Tuning an antibody against a bacterial pleckstrin homology domain

The target, a pleckstrin homology domain-containing protein from Bacillota: MGRKVLFTEEALILKLTGALSLFALKKEIRIPYKAIEDAFVGYFKAPMWMLKMPGTAIPLLNIYEGTFRYRKEWYFLSYEHKVPLVNLELDGSQKYKHIIFEMQNPQEILDELSKRL

The starting antibody Fv: VH: DVQLQESGPSLVKPSQTLSLTCSVTGDSKGSSRISWIRKFPGNRLEYMGFVTYDGFQQYNPSLKSRISITRDTSKNQYYLDLNSVTTEDTATYYCANSPFDYWGQGTLVTVSA VL: DIVLTQSPATLSVTPGNSVSLSCRASQSVSRSLHWYQQKSHESPRLLIKYASKLQSGIPSRFSGSGSGTDFTLSINSVETEDFGMYFCQQKIQEPTTFGGGTKLEIK

Folding the sequences together gives this model.
């Protein structure tokens, strides 16, 4: 149960399954390759004043799942550990400006994504 | 088009804090991520870190104990502070956007007694 | 950190001839390898993203190739305005790193 990434011809699909989809109130996010301005593996620390709209955040446990609003930008966060995350910065054509999620193999995700960028 | 310009002192004494400002104009949807990069004598480039207008900060581990990158979004300005400088910090300092398609002109900072 | 090794360090060429510049990564960066030009007294300018994507405003005589660890920047029919420093950059893994540069100079 967890996160799954699918690479289609035009978009990356992030699918959430099991409890994660419940905590995020979302089953999947479609991210067109053309909308991706930057993609990298790196650490992320959620800002203190981030608003849940809707989502699950347990900051003491570093658990963030779902849709968040900060400084007039939409974030999709899906992570629960302090590890390097997949970071996607989008161009403003999509609801989310930032999509940040945990995977067991984040470098492999970036390797595959870079072929399509 | 986005335009970036670095400003600050050109001479800093050892053990002091080097402080630079990056002014960004030509706003590209308020999505600018500003990185600092320096070029040493001998043409070696070193990535120092970034801050987003959202407040995300990530620093090169080699500098993490000495560096702070901050911003004032009302002025569209981004700041670099590098503490406890030595002569080895003499370099030309650049700010750049993500994805590094716009760079400032660079400012030479010399660290000398 | 991922180390990028550029070769040669200096490349002398007569205008009109073609050249190839090499960048080799210490581990795979897939296609996340980007090329910059820096002329004397100027800022770096992005030429190519993701190994082979030529940026807007960059002359078509520039091209890039490679994947994984070995990458090449090619300049067909070098012009006098092409002389300067060339850097490669990886952005697949933080911290992003740059190569040591290749100086392209007139022969």
């Amino acid at each position: 149960m967890g996160r799954k990434v699918l690479f289609t011809e035009e978009a990356l699909i992030l699918k959430l399954t099991g409890a994660l989809s419940l905590f995020a109130l979302k089953k999947e996010i479609r991210i067109p390759y053309k909308a991706i301005e930057d993609a990298f593996v790196g650490y992320f620390k959620a800002p203190m004043w981030m608003l849940k709209m809707p989502g699950t955040a347990i900051p003491l446990l570093n658990i963030y799942e779902g849709t968040f609003r900060y400084r007039k930008e939409w974030y999709f966060l899906s992570y629960e550990h302090k590890v390097p995350l997949v970071n996607l910065e989008l161009d403003g054509s999509q609801k989310y400006k930032h999509i940040i999620f945990e995977m067991q193999n984040p470098q492999e995700i970036l390797d595959e994504l870079s072929k399509r960028l | 088009d986005v335009q970036l310009q670095e400003s600050g002192p050109s001479l800093v004494k050892p053990s002091q804090t080097l402080s630079l400002t990056c002014s960004v104009t030509g706003d590209s949807k308020g999505s600018s991520r500003i990185s600092w990069i320096r070029k040493f004598p001998g043409n070696r480039l070193e990535y120092m870190g970034f801050v987003t207008y959202d407040g995300f900060q990530q620093y090169n581990p080699s500098l993490k104990s000495r560096i702070s990158i901050t911003r004032d979004t009302s002025k569209n300005q981004y700041y670099l502070d590098l503490n406890s400088v030595t002569t080895e910090d003499t370099a030309t300092y650049y700010c750049a956007n993500s994805p590094f398609d716009y760079w400032g002109q660079g400012t030479l900072v010399t660290v000398s007694a | 950190d991922i180390v990028l090794t550029q070769s040669p360090a200096t490349l002398s060429v007569t205008p009109g001839n073609s050249v190839s510049l090499s960048c080799r990564a210490s581990q795979s960066v897939s296609r996340s390898l980007h090329w910059y030009q820096q002329k004397s007294h100027e800022s770096p300018r992005l030429l190519i993203k993701y190994a082979s994507k030529l940026q807007s405003g960059i002359p078509s005589r520039f091209s890039g190739s490679g994947s994984g660890t070995d990458f090449t920047l090619s300049i067909n029919s070098v012009e006098t305005e092409d002389f300067g420093m060339y850097f490669c950059q990886q952005k697949i893994q933080e911290p992003t790193t740059f190569g040591g540069g290749t100086k392209l100079e007139i022969k």

The site spans strands carrying E37 through G42, Y70, E73, Y75, E89 and H98, neighbouring loops, and a terminal helix leading to L117. Antibody residues are always marked heavy or light and numbered sequentially along each chain; unmarked residues are the target's. Every structure and change in binding here comes from computation, not experiment. Each mutant is made from, and compared with, the best design so far, the incumbent.

1. In CDR-H1, heavy S32 has no steady contact; in CDR-H2, heavy Y53 grazes R71. Are heavy S32→N and heavy Y53→R together an upgrade for binding? Prediction: no, a sideways move, so neither stays. Neither new side chain settles against the target, though heavy D54 gains a backbone hydrogen bond to R71.

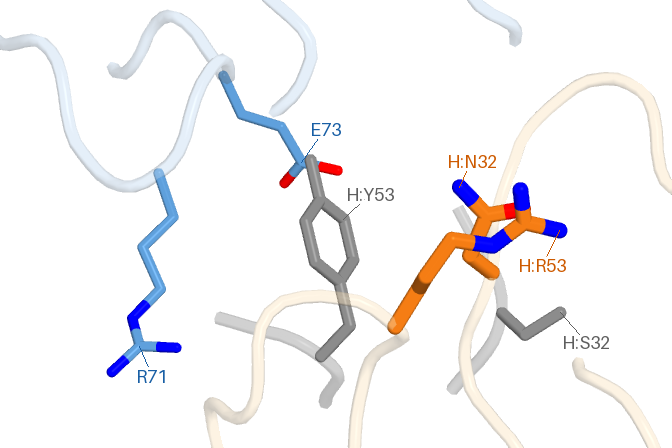
Heavy S32→N and Y53→R near R71 and E73, with old side chains gray, new ones orange and target residues blue. Throughout, dashed lines are the polar contacts of just the one model drawn; the text goes by what most predictions agree on, which may be fewer bonds.

2. Heavy D54 in CDR-H2 hydrogen-bonds to Y70, Y75 and H98, and lies near the similarly negative E73. After heavy D54→S, does the antibody attach better? Prediction: yes, and the swap is kept. Serine rests against Y70 and E73, bonds to Y75, and makes a backbone hydrogen bond to R71. Relief of charge repulsion probably explains the gain.

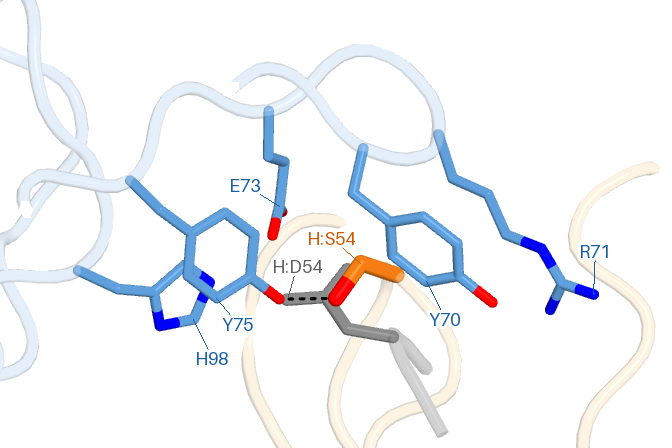
Heavy D54→S with Y70, R71, E73, Y75 and H98.

3. Light I92 in CDR-L3 leans on L110 and hydrogen-bonds to V41, backbone to backbone. Does light I92→L do anything to binding? Prediction: not really, so isoleucine stays. Leucine preserves both contacts, suggesting that either hydrophobic shape fits.

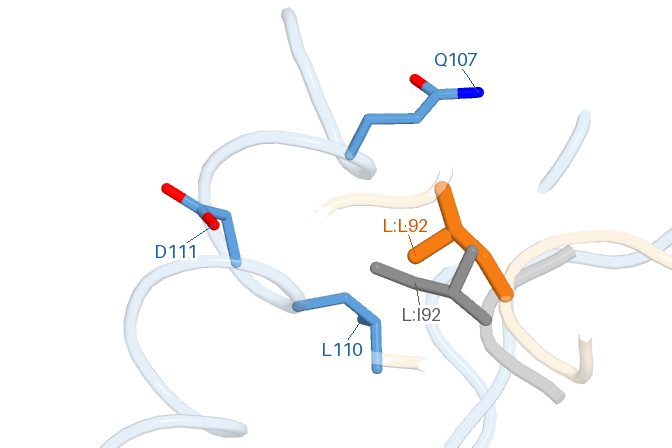
Light I92→L with Q107, L110 and D111.

4. Light R31 in CDR-L1 lies against the helix at S114 and K115, with a backbone hydrogen bond to S114. Would light R31→Q hurt binding? Prediction: likely no real effect, and the incumbent stands. Glutamine only brushes those residues, so arginine's contacts may be worth little.

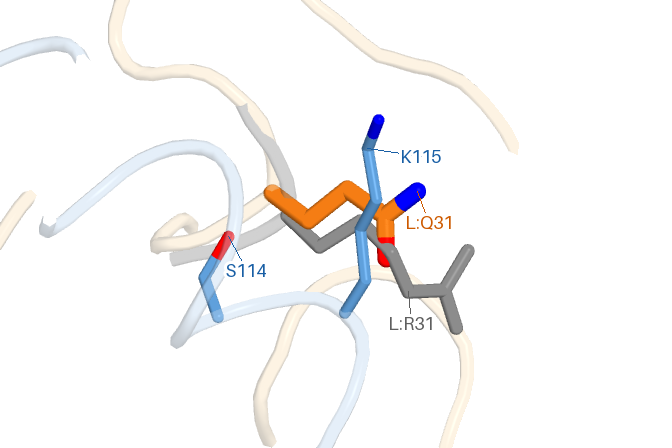
Light R31→Q beside S114 and K115.

5. Heavy Q58 in CDR-H2 hydrogen-bonds to the backbone of Y43. Is heavy Q58→F an upgrade? Prediction: no, a sideways move, and it is dropped. Phenylalanine finds no steady partner, and light K53 loses hold of L117. The bond to Y43 appears dispensable.

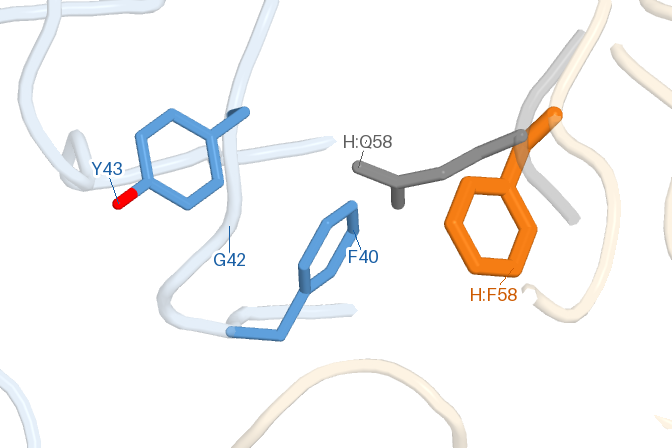
Heavy Q58→F near F40, G42 and Y43.

6. Heavy S98 in CDR-H3 now just skims the acidic E37, D38 and E89. Does the antibody attach better after heavy S98→Y? Prediction: no, less well, so serine stays. The mutant has no reliably modelled position on the target. The ring may be too bulky here, but no contacts can confirm that.

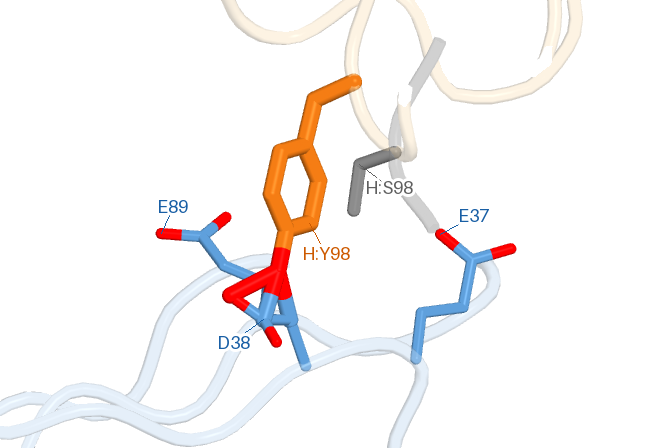
Heavy S98→Y with E37, D38 and E89.

7. Heavy F56 in CDR-H2 currently touches only F44. Does heavy F56→L change binding at all? Prediction: yes, it strengthens it, giving a new incumbent. Leucine nestles among F44, P47, Y70 and Y75. A smaller, more flexible side chain seems to fit this hydrophobic cluster better than a flat ring.

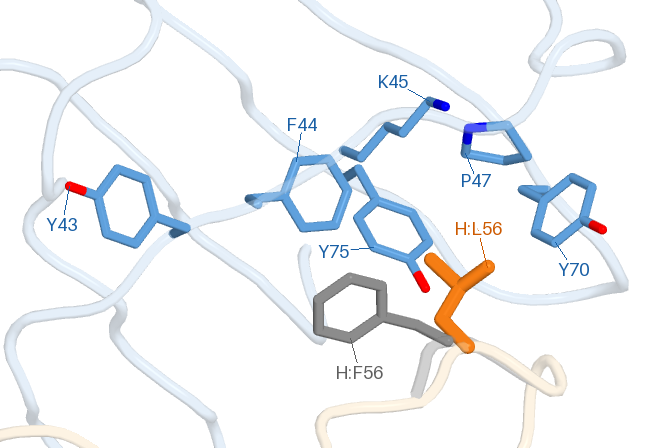
Heavy F56→L among F44, P47, Y70 and Y75.

8. Heavy P99 in CDR-H3 makes glancing contact with E37. Would heavy P99→K hurt? Prediction: no, it should help, and it is carried forward. Lysine lies against E37, heavy S98 gains a hydrogen bond to E37, light K91 salt-bridges to D38, and light E94 meets G42. Positive charge plausibly suits this acidic patch, and removing proline may also free the loop.

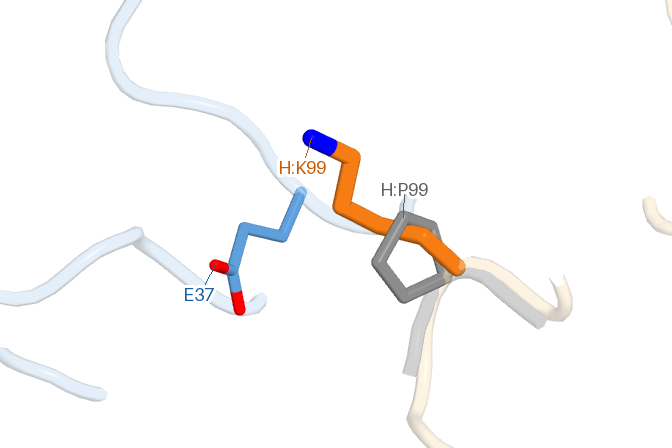
Heavy P99→K beside E37.

9. Light Y50 in CDR-L2 rests on S114 and L117. Is light Y50→N an upgrade? Prediction: no, a large downgrade, and it is discarded. Asparagine scarcely reaches either residue, though light Q93 gains a hydrogen bond to Q107. The ring's broad surface is probably missed.

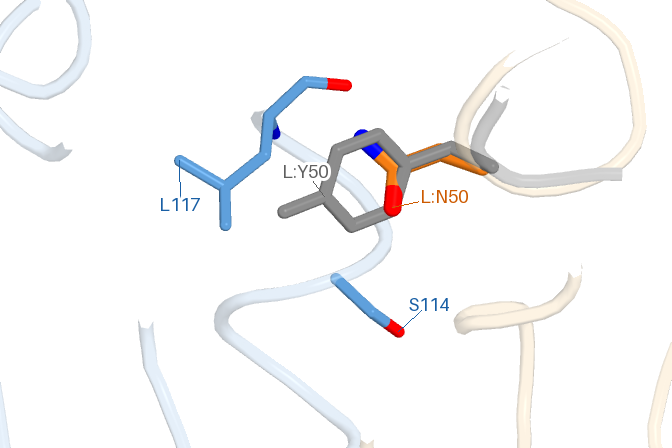
Light Y50→N with S114 and L117.

10. Heavy S32 still lacks a steady partner, and light R31 still lies against S114 and K115. After heavy S32→N and light R31→Y, does the antibody attach better? Prediction: yes, and both swaps are kept. Asparagine makes no steady contact, while tyrosine repeats arginine's contacts, including the backbone bond to S114. Shedding a positive charge near K115 cannot be the whole story, since glutamine gave no gain. Neither swap is tested alone, so neither can claim the credit.

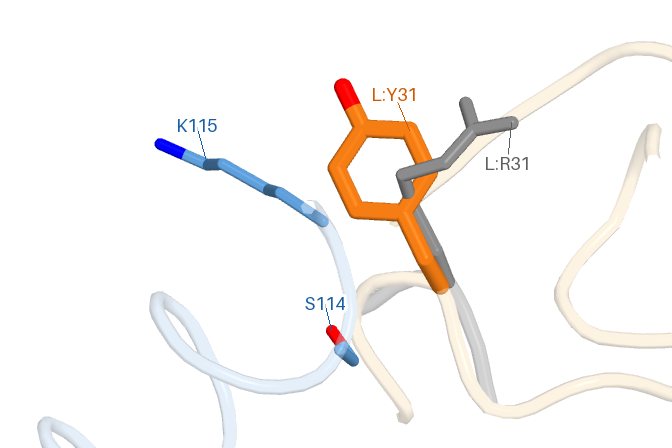
Light R31→Y beside S114 and K115.

11. Heavy T52 in CDR-H2 sits against H98. Does heavy T52→S do anything to binding? Prediction: yes, it weakens it greatly, so threonine stays. Serine only grazes E73, Y75 and H98. Heavy S31 also loses its bond to E73, heavy F50 leaves F40, and light Y50 leaves S114. Threonine's methyl group may help seat the wider interface.

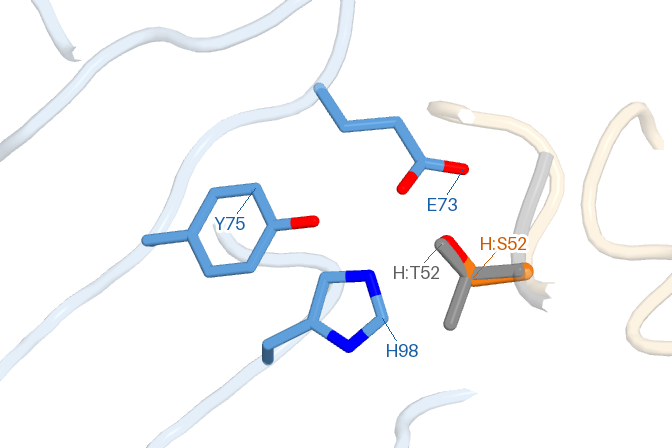
Heavy T52→S with E73, Y75 and H98.

12. Heavy L56 contacts F44, P47, Y70 and Y75. Would heavy L56→I hurt? Prediction: likely no real effect, and leucine remains. Isoleucine reaches the same partners, so the cluster seems indifferent to where the side chain branches.

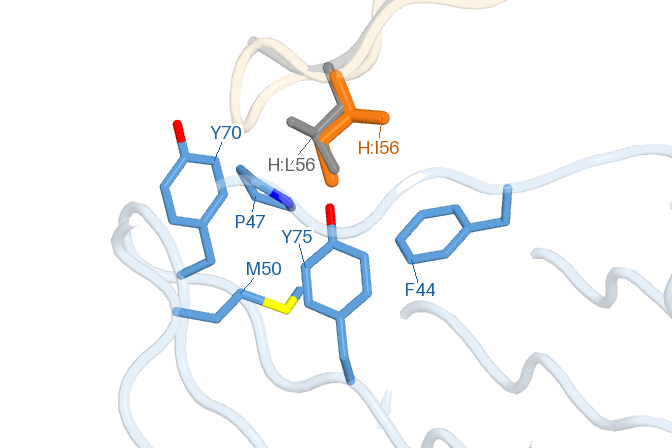
Heavy L56→I among F44, P47, Y70 and Y75.

13. Light K53 in CDR-L2 touches L117 and hydrogen-bonds to its backbone. Is light K53→Y an upgrade? Prediction: no, a steep downgrade, and lysine stays. Tyrosine makes no lasting contact, and light E94 parts from G42. Lysine's long, positive side chain probably suits the exposed backbone oxygens at the target chain's end.

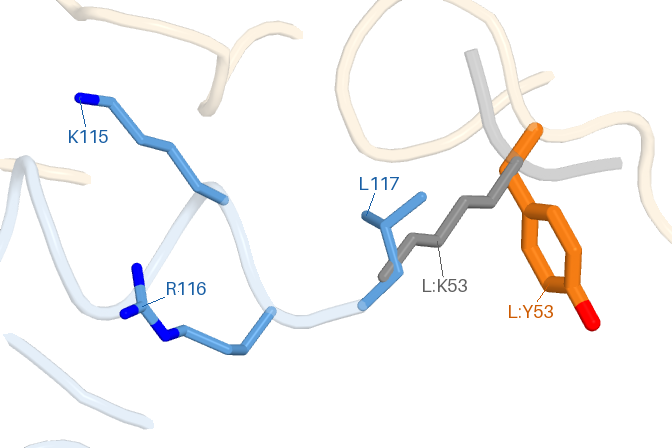
Light K53→Y near K115, R116 and L117.

14. Heavy S31 in CDR-H1 hydrogen-bonds to E73. Does the antibody attach better after heavy S31→D? Prediction: no, less well, so the incumbent holds. Aspartate loses that bond and merely brushes K97. As at heavy position 54, E73 seems to prefer a hydroxyl to another acid.

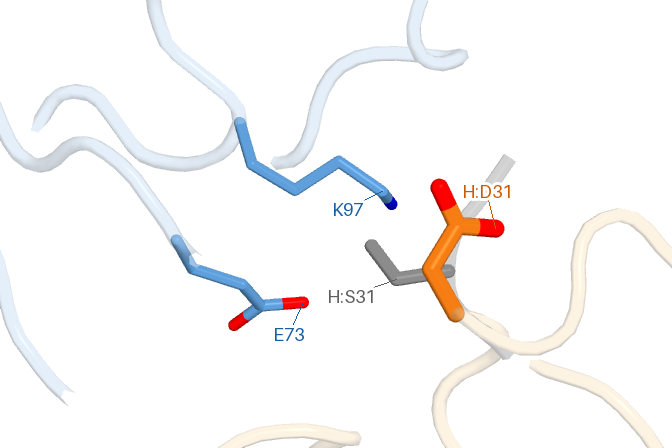
Heavy S31→D with E73 and K97.

15. Heavy L56 still sits among F44, P47, Y70 and Y75. Does restoring the original residue, heavy L56→F, affect binding now? Prediction: yes, it weakens it sharply, and leucine is retained. The ring reaches only F44, while heavy T52, S54 and S98 lose contacts with H98, E73 and E37 respectively. Its bulk may prop the surfaces apart.

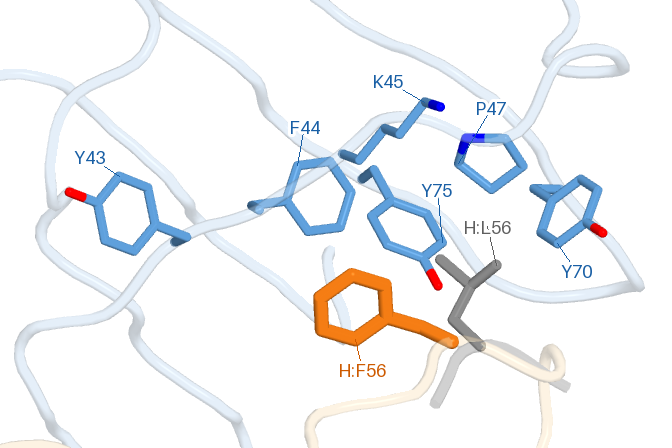
Heavy L56→F with F44, P47, Y70 and Y75.

16. Heavy R33 in CDR-H1 salt-bridges to D38 and E89, while heavy S54 hydrogen-bonds to R71, E73 and Y75. Would heavy R33→W with heavy S54→R hurt? Prediction: yes, badly, and both are dropped. No trustworthy bound arrangement emerges. Tryptophan cannot form salt bridges and arginine may crowd serine's niche, but the blame cannot be divided.

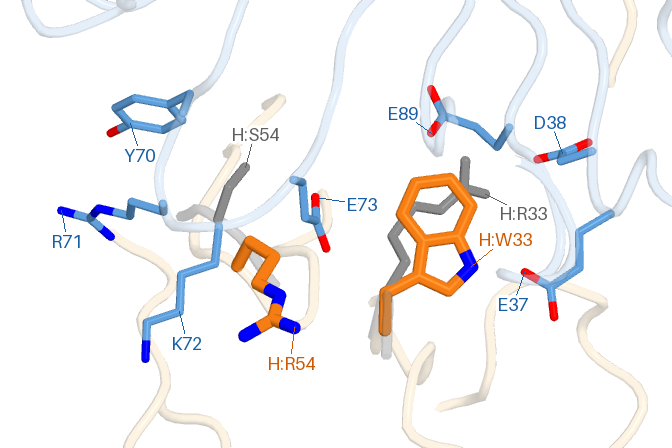
Heavy R33→W and S54→R with D38, Y70, R71, E73 and E89.

17. Light Y50 continues to cover S114 and L117. Is light Y50→M an upgrade? Prediction: no, a large downgrade, so tyrosine stays. Methionine touches both residues, although heavy S98 loses its bond to E37. The local contacts do not explain the drop; taken with asparagine's result, it suggests that something particular to tyrosine matters, perhaps its rigid ring.

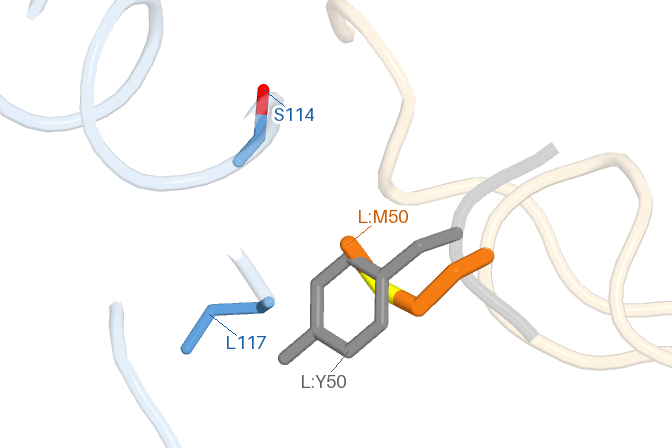
Light Y50→M with S114 and L117.

18. Heavy Q58 retains its bond to the Y43 backbone. Does the antibody attach better after heavy Q58→N? Prediction: no, about as before, so glutamine remains. The shorter amide only skims F40 and Y43. Nearby residues gain contacts with R71, K72 and K97, while heavy S31 loses E73, changes that may cancel out.

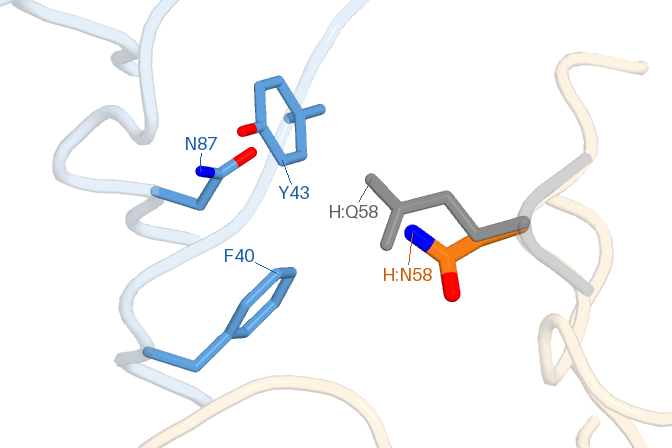
Heavy Q58→N near F40 and Y43.

The best design is mutant 10, carrying heavy S32→N, D54→S, F56→L and P99→K, plus light R31→Y. Its interface is confidently modelled, and it is predicted to bind far better than the start.

Its sequence: VH: DVQLQESGPSLVKPSQTLSLTCSVTGDSKGSNRISWIRKFPGNRLEYMGFVTYSGLQQYNPSLKSRISITRDTSKNQYYLDLNSVTTEDTATYYCANSKFDYWGQGTLVTVSA VL: DIVLTQSPATLSVTPGNSVSLSCRASQSVSYSLHWYQQKSHESPRLLIKYASKLQSGIPSRFSGSGSGTDFTLSINSVETEDFGMYFCQQKIQEPTTFGGGTKLEIK

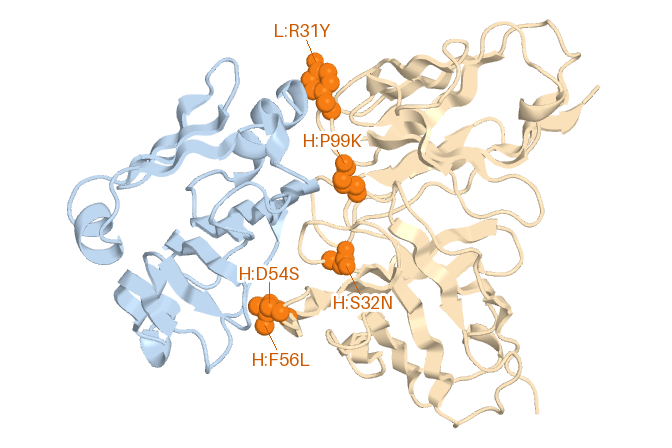
The final complex, with the target pale blue, the antibody pale orange and side chains differing from the start as orange spheres.

What does this target want? Facing the acidic E37, D38 and E89, the predictions favor lysine at heavy 99 and a small serine at heavy 98, alongside the salt bridges from heavy R33 and light K91. Near E73 they favor serine over aspartate at heavy 31 and 54, with threonine at heavy 52 against H98. The cluster of F44, P47, Y70 and Y75 suits leucine or isoleucine at heavy 56.

At the helix end, the predictions favor tyrosine at light 50 and lysine at light 53. Tyrosine at light 31 is supported only together with asparagine at heavy 32. Light 92 accepts either isoleucine or leucine, pairing with V41 through its backbone, and heavy 58 appears tolerant. The changes to avoid are acids beside E73, rings at heavy 56, heavy 98 or light 53, and trimming heavy T52 or light Y50.